Mutating a minibinder against the bacterial tyrosine recombinase XerC

Target sequence: MSDLAPHVSAWLRERLPRELGASENTCETYTHALRLWFEYAAKHHKVRPSQLTLEQLDVSTVTGFCEYLETIRGNTARTRNTRLATIRSFMRFVEYRVPAALDQVRQIRAIPNKCWATIILAGRRQLS

Starting binder, 65 residues: MSDEEFLRRLLQDPEFREALRRLIRILSEAGSSLSPEEVRQAIVRYVEQYARLYRLIFGDDEEDQ

A model of the two together, with the target as the first chain:
């Protein structure tokens, strides 16, 4: 069984309450990023969000989503990186539930952040 | 289906009820300095976010167009 829906249900029960304990804004930010991602993936794979499978949330789809965020929705690199972090967090949660997803999760974790962080680090460059 | 009817069905879901109890426990255990209004707002926001994502994933399979 590779349906996405049971894992989203588990995430809502187990992970989301802990985020509210930290900050209400964090909860909304995480949930919004997941909704955008699942809507994008559903359209990309030509299914309804309820019909998505874990296999469809592969590194190619995540990479396409990040491009969509920047080019179509006009997200800054910072916002794009934050939403990618939410995706990584969700996929690690999935990995604990579905060990067979390990390679998929590893590939998604390897997607680099955009270079605003590199610009910040370059501003702090020290002579070695 | 209306948002009110969907919320009514969600409130009957045992898994949702457990999630709500977990939230209430977290808010209590944090030694919360939250006012009663802030607690109420946190619960409302959680229910709202849960419902939106849950509806996206479970509610559209047989949508009345």

All structures and binding outcomes here are computer predictions, not measurements.

Mutant 1. R52K and I57S change the binder's third helix. R52 sits near the like charge of target R35, and I57 packs against target A5, V8, F38 and P49. Should the pair be adopted, the target is predicted to be held far more weakly. No reliable bound structure emerges. Lysine keeps the charge, so the likelier culprit is a small, polar serine facing a hydrophobic patch. The starting sequence remains the working design.

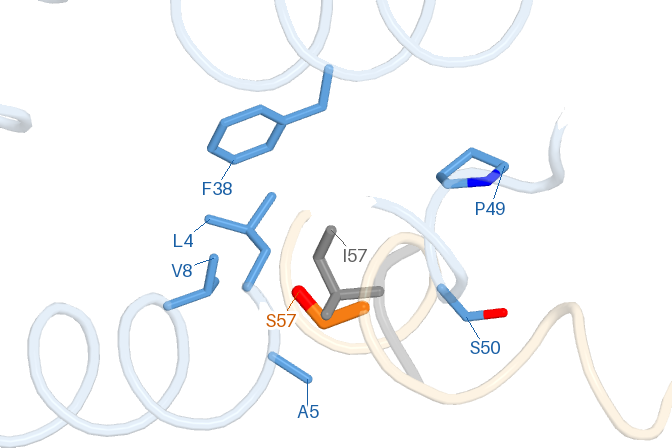
I57S near target A5, V8, F38 and P49, with the old side chain gray, the new one orange and target residues blue. Throughout, dashed lines are the polar contacts of just the one model drawn; some don't hold up in repeat predictions, and the text doesn't count them.

Mutant 2. Next come Y50M and L53R. Y50 touches target L12, while L53 nestles among target V8, W11, L12, L34, R35 and F38. The pair badly hurts predicted binding, and the binder's placement becomes uncertain. Arginine probably suffers from burying its charge among nonpolar groups and beside target R35, though Y50M may contribute. Both are dropped.

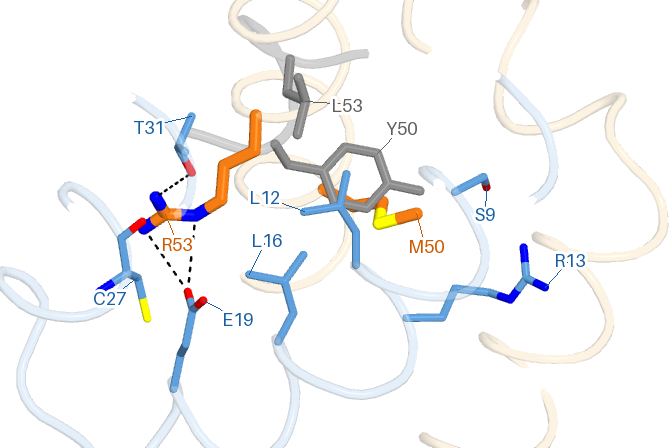
L53R and Y50M with target L12, L16, C27 and T31.

Mutant 3. R22I removes a side chain on helix 2 that hydrogen-bonds to the backbone of target R13, and E38I replaces one on helix 3 that only grazes target E24. The combination is computed to be unfavorable for binding and gives no dependable pose. An isoleucine side chain cannot make that hydrogen bond, which may explain the decline. Neither is kept.

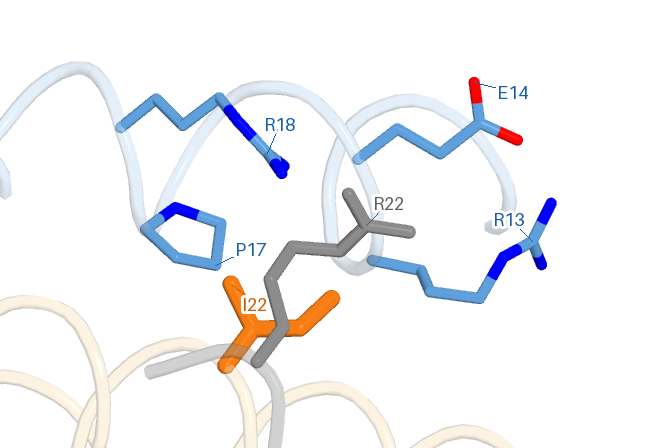
R22I beside target R13, E14, P17 and R18.

Mutant 4. E15D shortens an acid that hydrogen-bonds to target S9 and forms a salt bridge with target R13. Y46F removes the hydroxyl from a residue that bonds to the backbone of target L12 and packs on L16, P17 and L20. With both introduced, predicted affinity rises. D15 keeps the salt bridge and F46 the packing, though both hydrogen bonds go. Binder E18, R22 and Y50 gain contacts with target R13, E14 and L16, respectively. A fully nonpolar ring may settle better on this patch, but the credit cannot be divided. This becomes the working design.

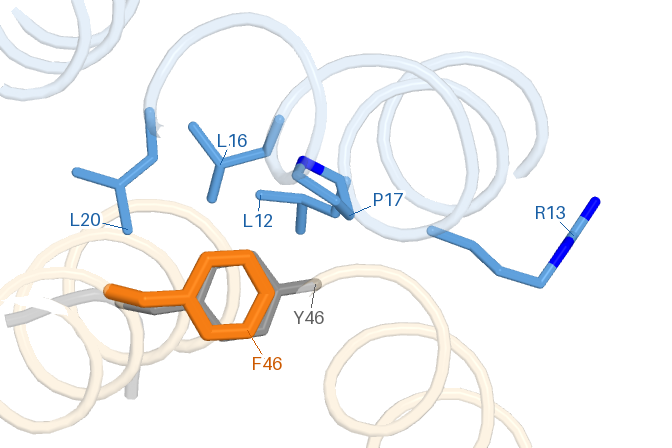
Y46F with target L12, L16, P17 and L20.

Mutant 5. The mutations are I26T, F46K and D64A. I26 lies against target P17 and R18, F46 covers target L16, P17 and L20, and D64, in the binder's tail, has no lasting contact. Bearing all three, the binder is expected to bind far less strongly, and it finds no trustworthy pose. Putting charged and polar groups over a hydrophobic surface is the probable cause. All are discarded.

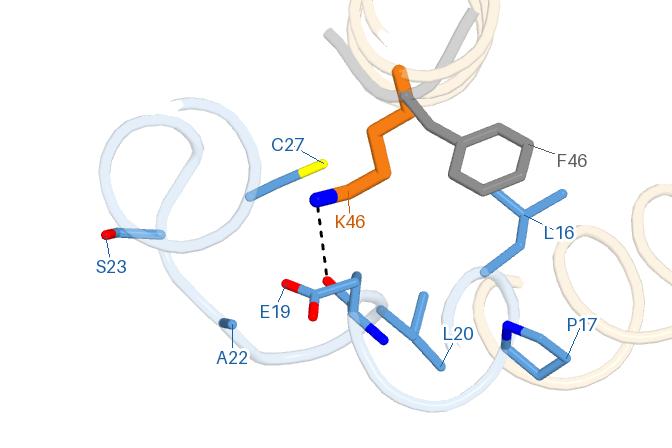
F46K near target L16, P17 and L20.

Mutant 6. D15G removes the salt bridge to target R13, and F46I replaces the ring on target L16, P17 and L20. Should these be adopted, the modelled hold on the target is much weaker, with no convincing complex. Glycine tends to destabilize helices, and a branched isoleucine may fit less well than a flat ring. Either could be responsible, and neither is retained.

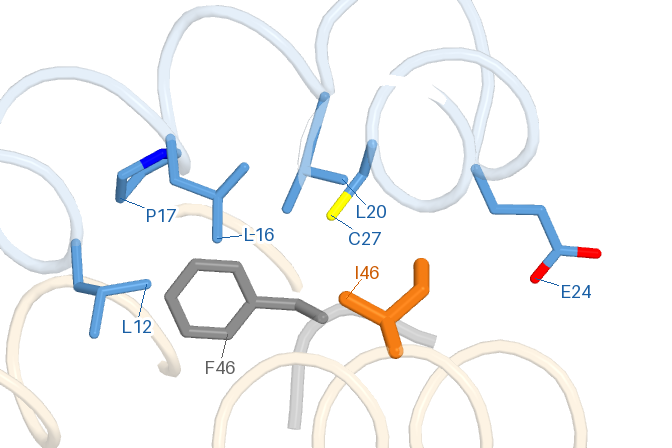
F46I with target L12, L16, P17 and L20.

Mutant 7. D15V and F46Y revisit the same salt bridge to target R13 and the same ring on target L16, P17 and L20. They sharply hurt predicted binding, and the pose is unresolved. Tyrosine was compatible with a bound pose in the starting design, so suspicion falls on valine, which cannot pair with the target's arginine. The working design stands.

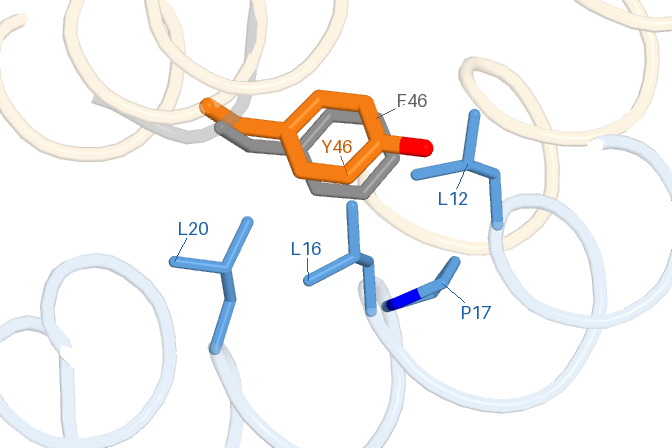
F46Y beside target L12, L16, P17 and L20.

Mutant 8. R45K, Q49F and Y50N all lie on helix 3. R45 packs on target E24 and forms a salt bridge with E28. Q49 contacts target C27 and E28 and hydrogen-bonds to T31, and Y50 rests on target L12 and L16. The set is predicted to be strongly unfavorable, and no clear binding geometry remains. F49 may be too bulky, or N50 too small and polar to cover the leucines. The set is dropped.

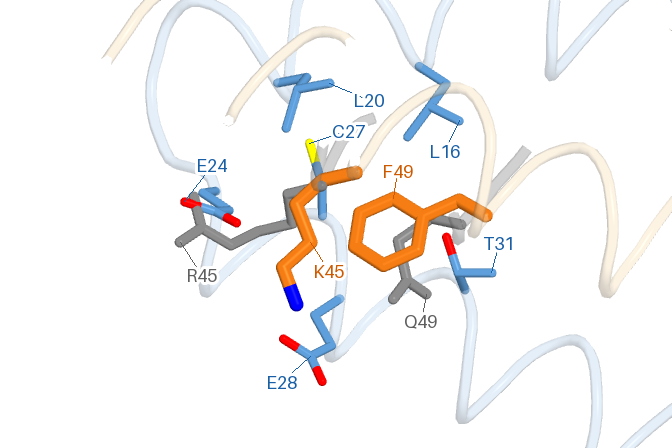
Q49F and R45K with target E24, C27, E28 and T31.

Mutant 9. A19G, A42R and I57M span helices 2 and 3. A19 packs on target R13, A42 just brushes target L20, and I57 meets target A5, V8, F38 and P49. With these introduced, computed affinity rises. R42 hydrogen-bonds to the backbone of target L20 and G21, M57 trades target F38 for L4, and G19 makes only glancing contact. Binder D15, I26 and Q49 gain packing, while R22, L53 and F58 lose some. Arginine's reach to the carbonyls at the end of a target helix is a plausible benefit, though no mutation is tested alone. This is the new working design.

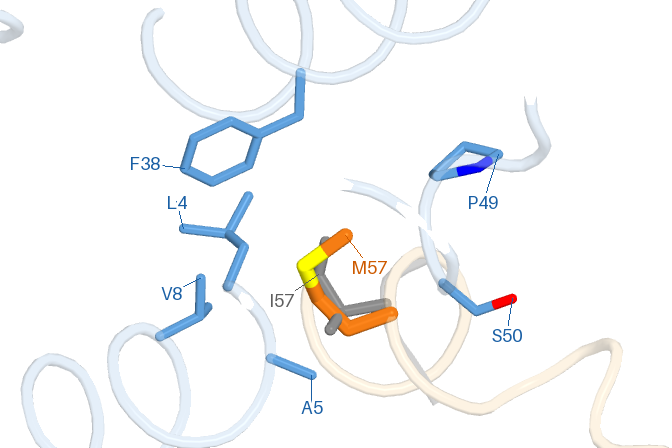
I57M among target L4, A5, V8, F38 and P49.

Mutant 10. L27F and D60E alter residues that skim target G21 and R48, respectively. Bearing them, the binder is predicted to bind with about unchanged strength. F27 now packs on target G21, and E60 still hardly reaches R48. Target S9 loses contact with binder D15 and gains it with F58. Both mutated sites appear too peripheral to matter much, and the pair is not taken forward.

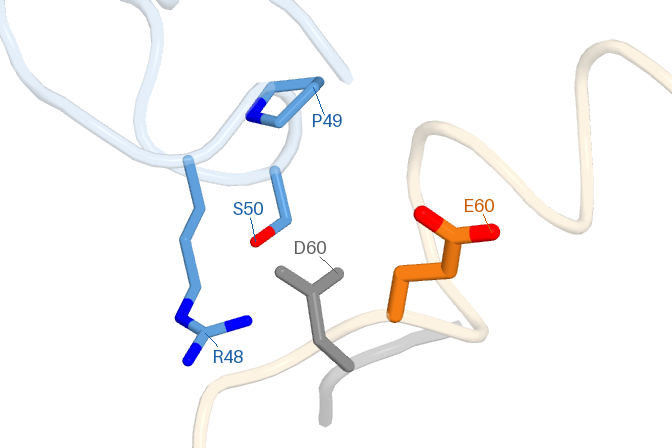
D60E near target R48, P49 and S50.

Mutant 11. The mutations are G19S, R42A and F46L. G19 lightly touches target R13 and P17, R42 bonds to the backbone of target L20 and G21, and F46 covers target L16, P17 and L20. Should they be adopted, the target is expected to be held far more weakly. The pose is unreliable. Earlier designs managed with A42, so losing those bonds is probably not the whole explanation; the missing ring or a crowded serine may also matter. None is kept.

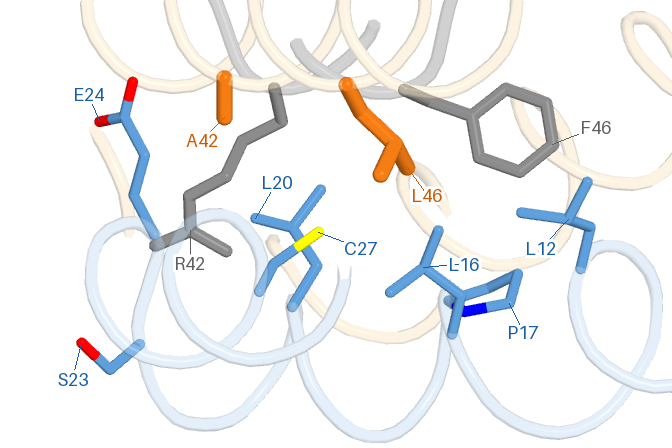
F46L and R42A with target L16, P17, L20, S23 and E24.

Mutant 12. Q41R and Q49L replace two glutamines on helix 3. Q41 has no consistent contact, while Q49 packs on target L16 and hydrogen-bonds to T31. The pair helps predicted binding. R41 forms a salt bridge with target E24, and L49 packs on target L16, C27 and E28. Binder R42 now touches target S23, and R52 leaves target R35 to pair with E28. Better charge matching and a more hydrophobic center probably outweigh the lost hydrogen bond. This becomes the working design.

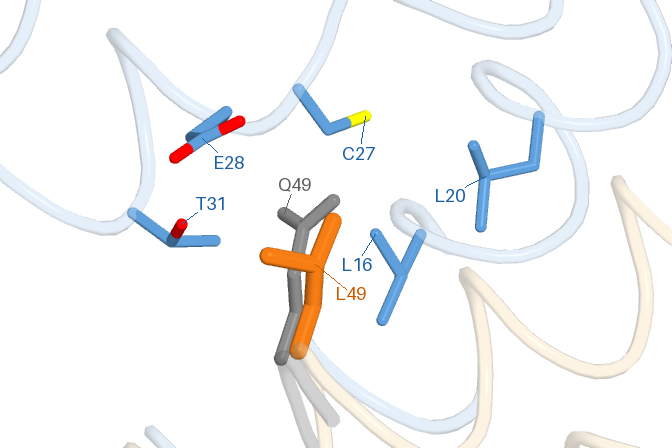
Q49L with target L16, L20, C27, E28 and T31.

Mutant 13. R52I gives up the salt bridge to target E28, and F58H changes a ring that rests on target A5. Together they are roughly neutral for modelled binding. I52 packs on target T31 and R35, binder L49 also reaches T31, and H58 makes no stable contact. The added packing may offset the lost charge pair. The working design is unchanged.

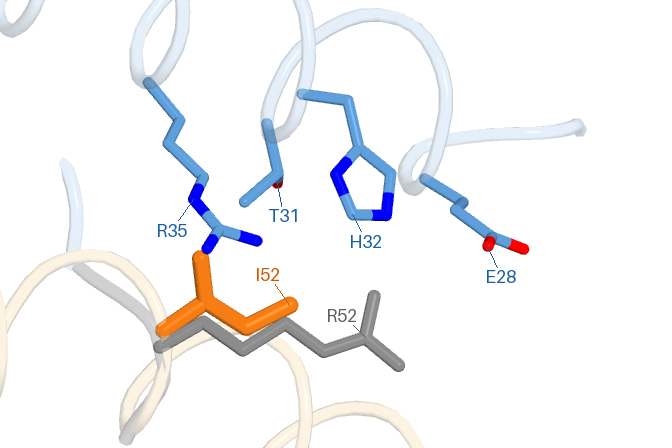
R52I beside target E28, T31, H32 and R35.

Mutant 14. G19K adds a side chain where glycine grazes target R13 and P17. L53W enlarges the residue seated against target V8, L12, T31 and R35. With both introduced, predicted affinity falls steeply, and the binder cannot be placed with confidence. Tryptophan may overfill the pocket, and lysine may crowd or repel target R13. Both are discarded.

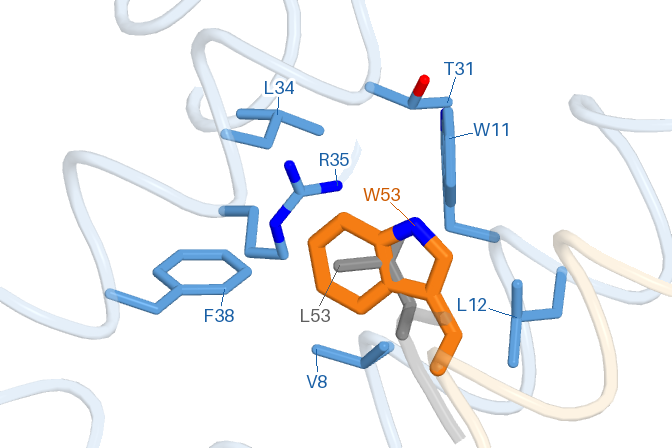
L53W among target V8, W11, L12, T31, R35 and F38.

Mutant 15. R45K accompanies F58H. R45 packs on target L20 and pairs with E28, and F58 touches target A5. Bearing these, the binder has essentially unchanged predicted strength. K45 preserves both interactions, H58 only skirts the target, and binder E48 comes near the like charge of target E28. Either long, positive side chain seems to serve at 45, which shifts suspicion in mutant 8 toward Q49F and Y50N. The pair is not adopted.

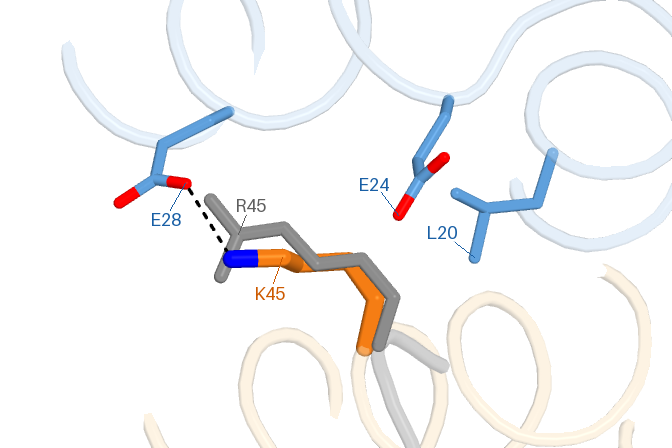
R45K with target L20, E24 and E28.

Mutant 16. The mutations are R41Y, F46I and F58V. R41 pairs with target E24, F46 covers target L16, P17 and L20, and F58 touches target A5. Should they be adopted, the predicted hold is far weaker. Y41 touches target E24 without a salt bridge, V58 leaves A5, and binder R42 loses target S23 and E24, although L49 and L53 gain packing. I46 keeps the same neighbors, so contacts alone reveal no fault there. The lost charge pair and a poorer fit at 46 are both candidates. All three are dropped.

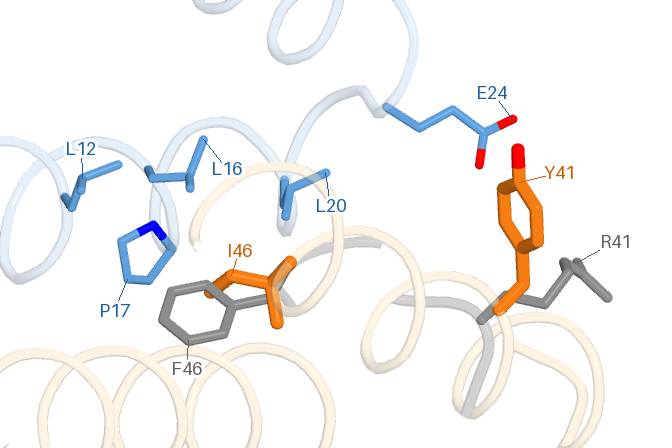
F46I and R41Y with target L16, P17, L20 and E24.

Mutant 17. R22N is paired with F58H. R22 packs on target P17 near the like charge of R13, and F58 rests on target A5. The pair makes little difference to predicted binding. N22 keeps the packing and hydrogen-bonds to the backbone of target R13, while H58 stays at the fringe. Position 22 apparently does not need its charge. The working design stays.

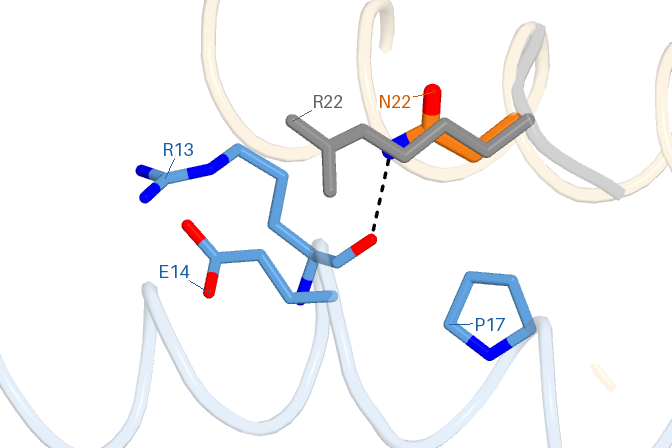
R22N beside target R13, E14 and P17.

Mutant 18. R22Y, R42Y and Y50D come together. R22 touches target P17, R42 bonds to the backbone of target L20 and G21 and packs on S23 and E24, and Y50 covers target L12. The set is computed to be highly unfavorable, with no credible pose. Aspartate against a leucine is a likely problem, and tyrosine probably cannot reproduce the bonds of R42. None is retained.

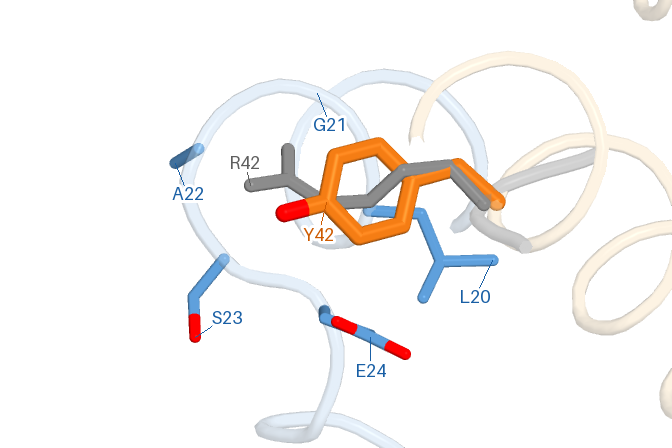
R42Y, overlaid on the working design's pose, near target L20, G21, S23 and E24.

Mutant 19. R45K, R52I and F58H are combined. Both arginines pair with target E28, R45 also packs on L20, and F58 touches target A5. With all three introduced, predicted affinity holds about steady. K45 keeps its salt bridge, I52 packs on target T31 and R35, and H58 just brushes target S9. As in mutants 13 and 15, the replacements seem to substitute without adding anything, and they are not kept.

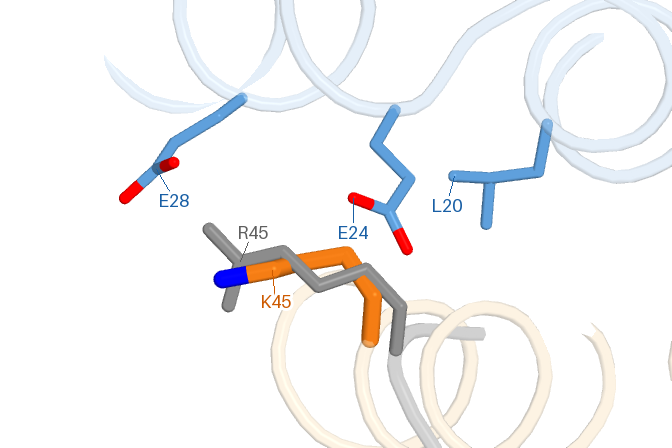
R45K near target L20, E24 and E28.

The best design is mutant 12, which carries E15D, A19G, Q41R, A42R, Y46F, Q49L and I57M. It is predicted to bind far better than the starting binder, with a confidently modelled interface.

Final sequence: MSDEEFLRRLLQDPDFREGLRRLIRILSEAGSSLSPEEVRRRIVRFVELYARLYRLMFGDDEEDQ

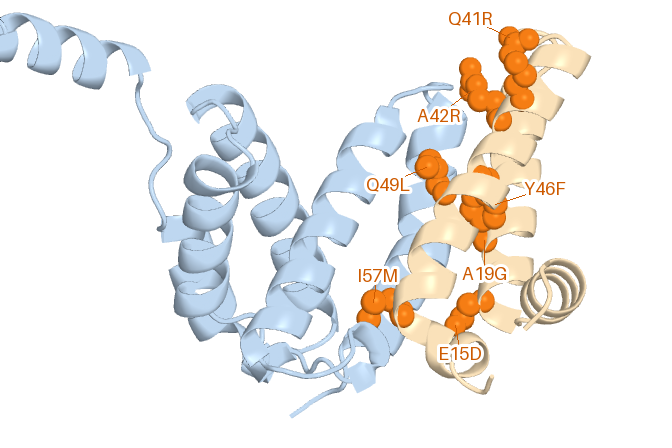
The final complex, with the target pale blue, the binder pale orange and the side chains that differ from the start as orange spheres.

Because the mutations come in groups, preferences at single positions are inferences. For this target, the predictions favor a hydrophobic face on binder helix 3: phenylalanine at 46 over target L16, P17 and L20, leucine at 49, tyrosine at 50 on target L12, leucine at 53 against target V8 and L12, and methionine at 57 by target L4, A5 and V8. Binder L23, I26 and L56 extend this face.

Around it, they favor complementary polar groups: aspartate at 15 for target R13, arginine at 41 for target E24, arginine or lysine at 45 for target E28, and arginine at 42 for the backbone of target L20 and G21. Position 52 accepts arginine or isoleucine, and 22, 27, 58 and 60 tolerate some variation.

The changes to avoid are those seen only in mutants with much weaker predicted binding: charged or small polar residues at 46, 50, 53 or 57, loss of the ring at 46 or 50, bulky aromatics at 49 or 53, and removal of the acid at 15.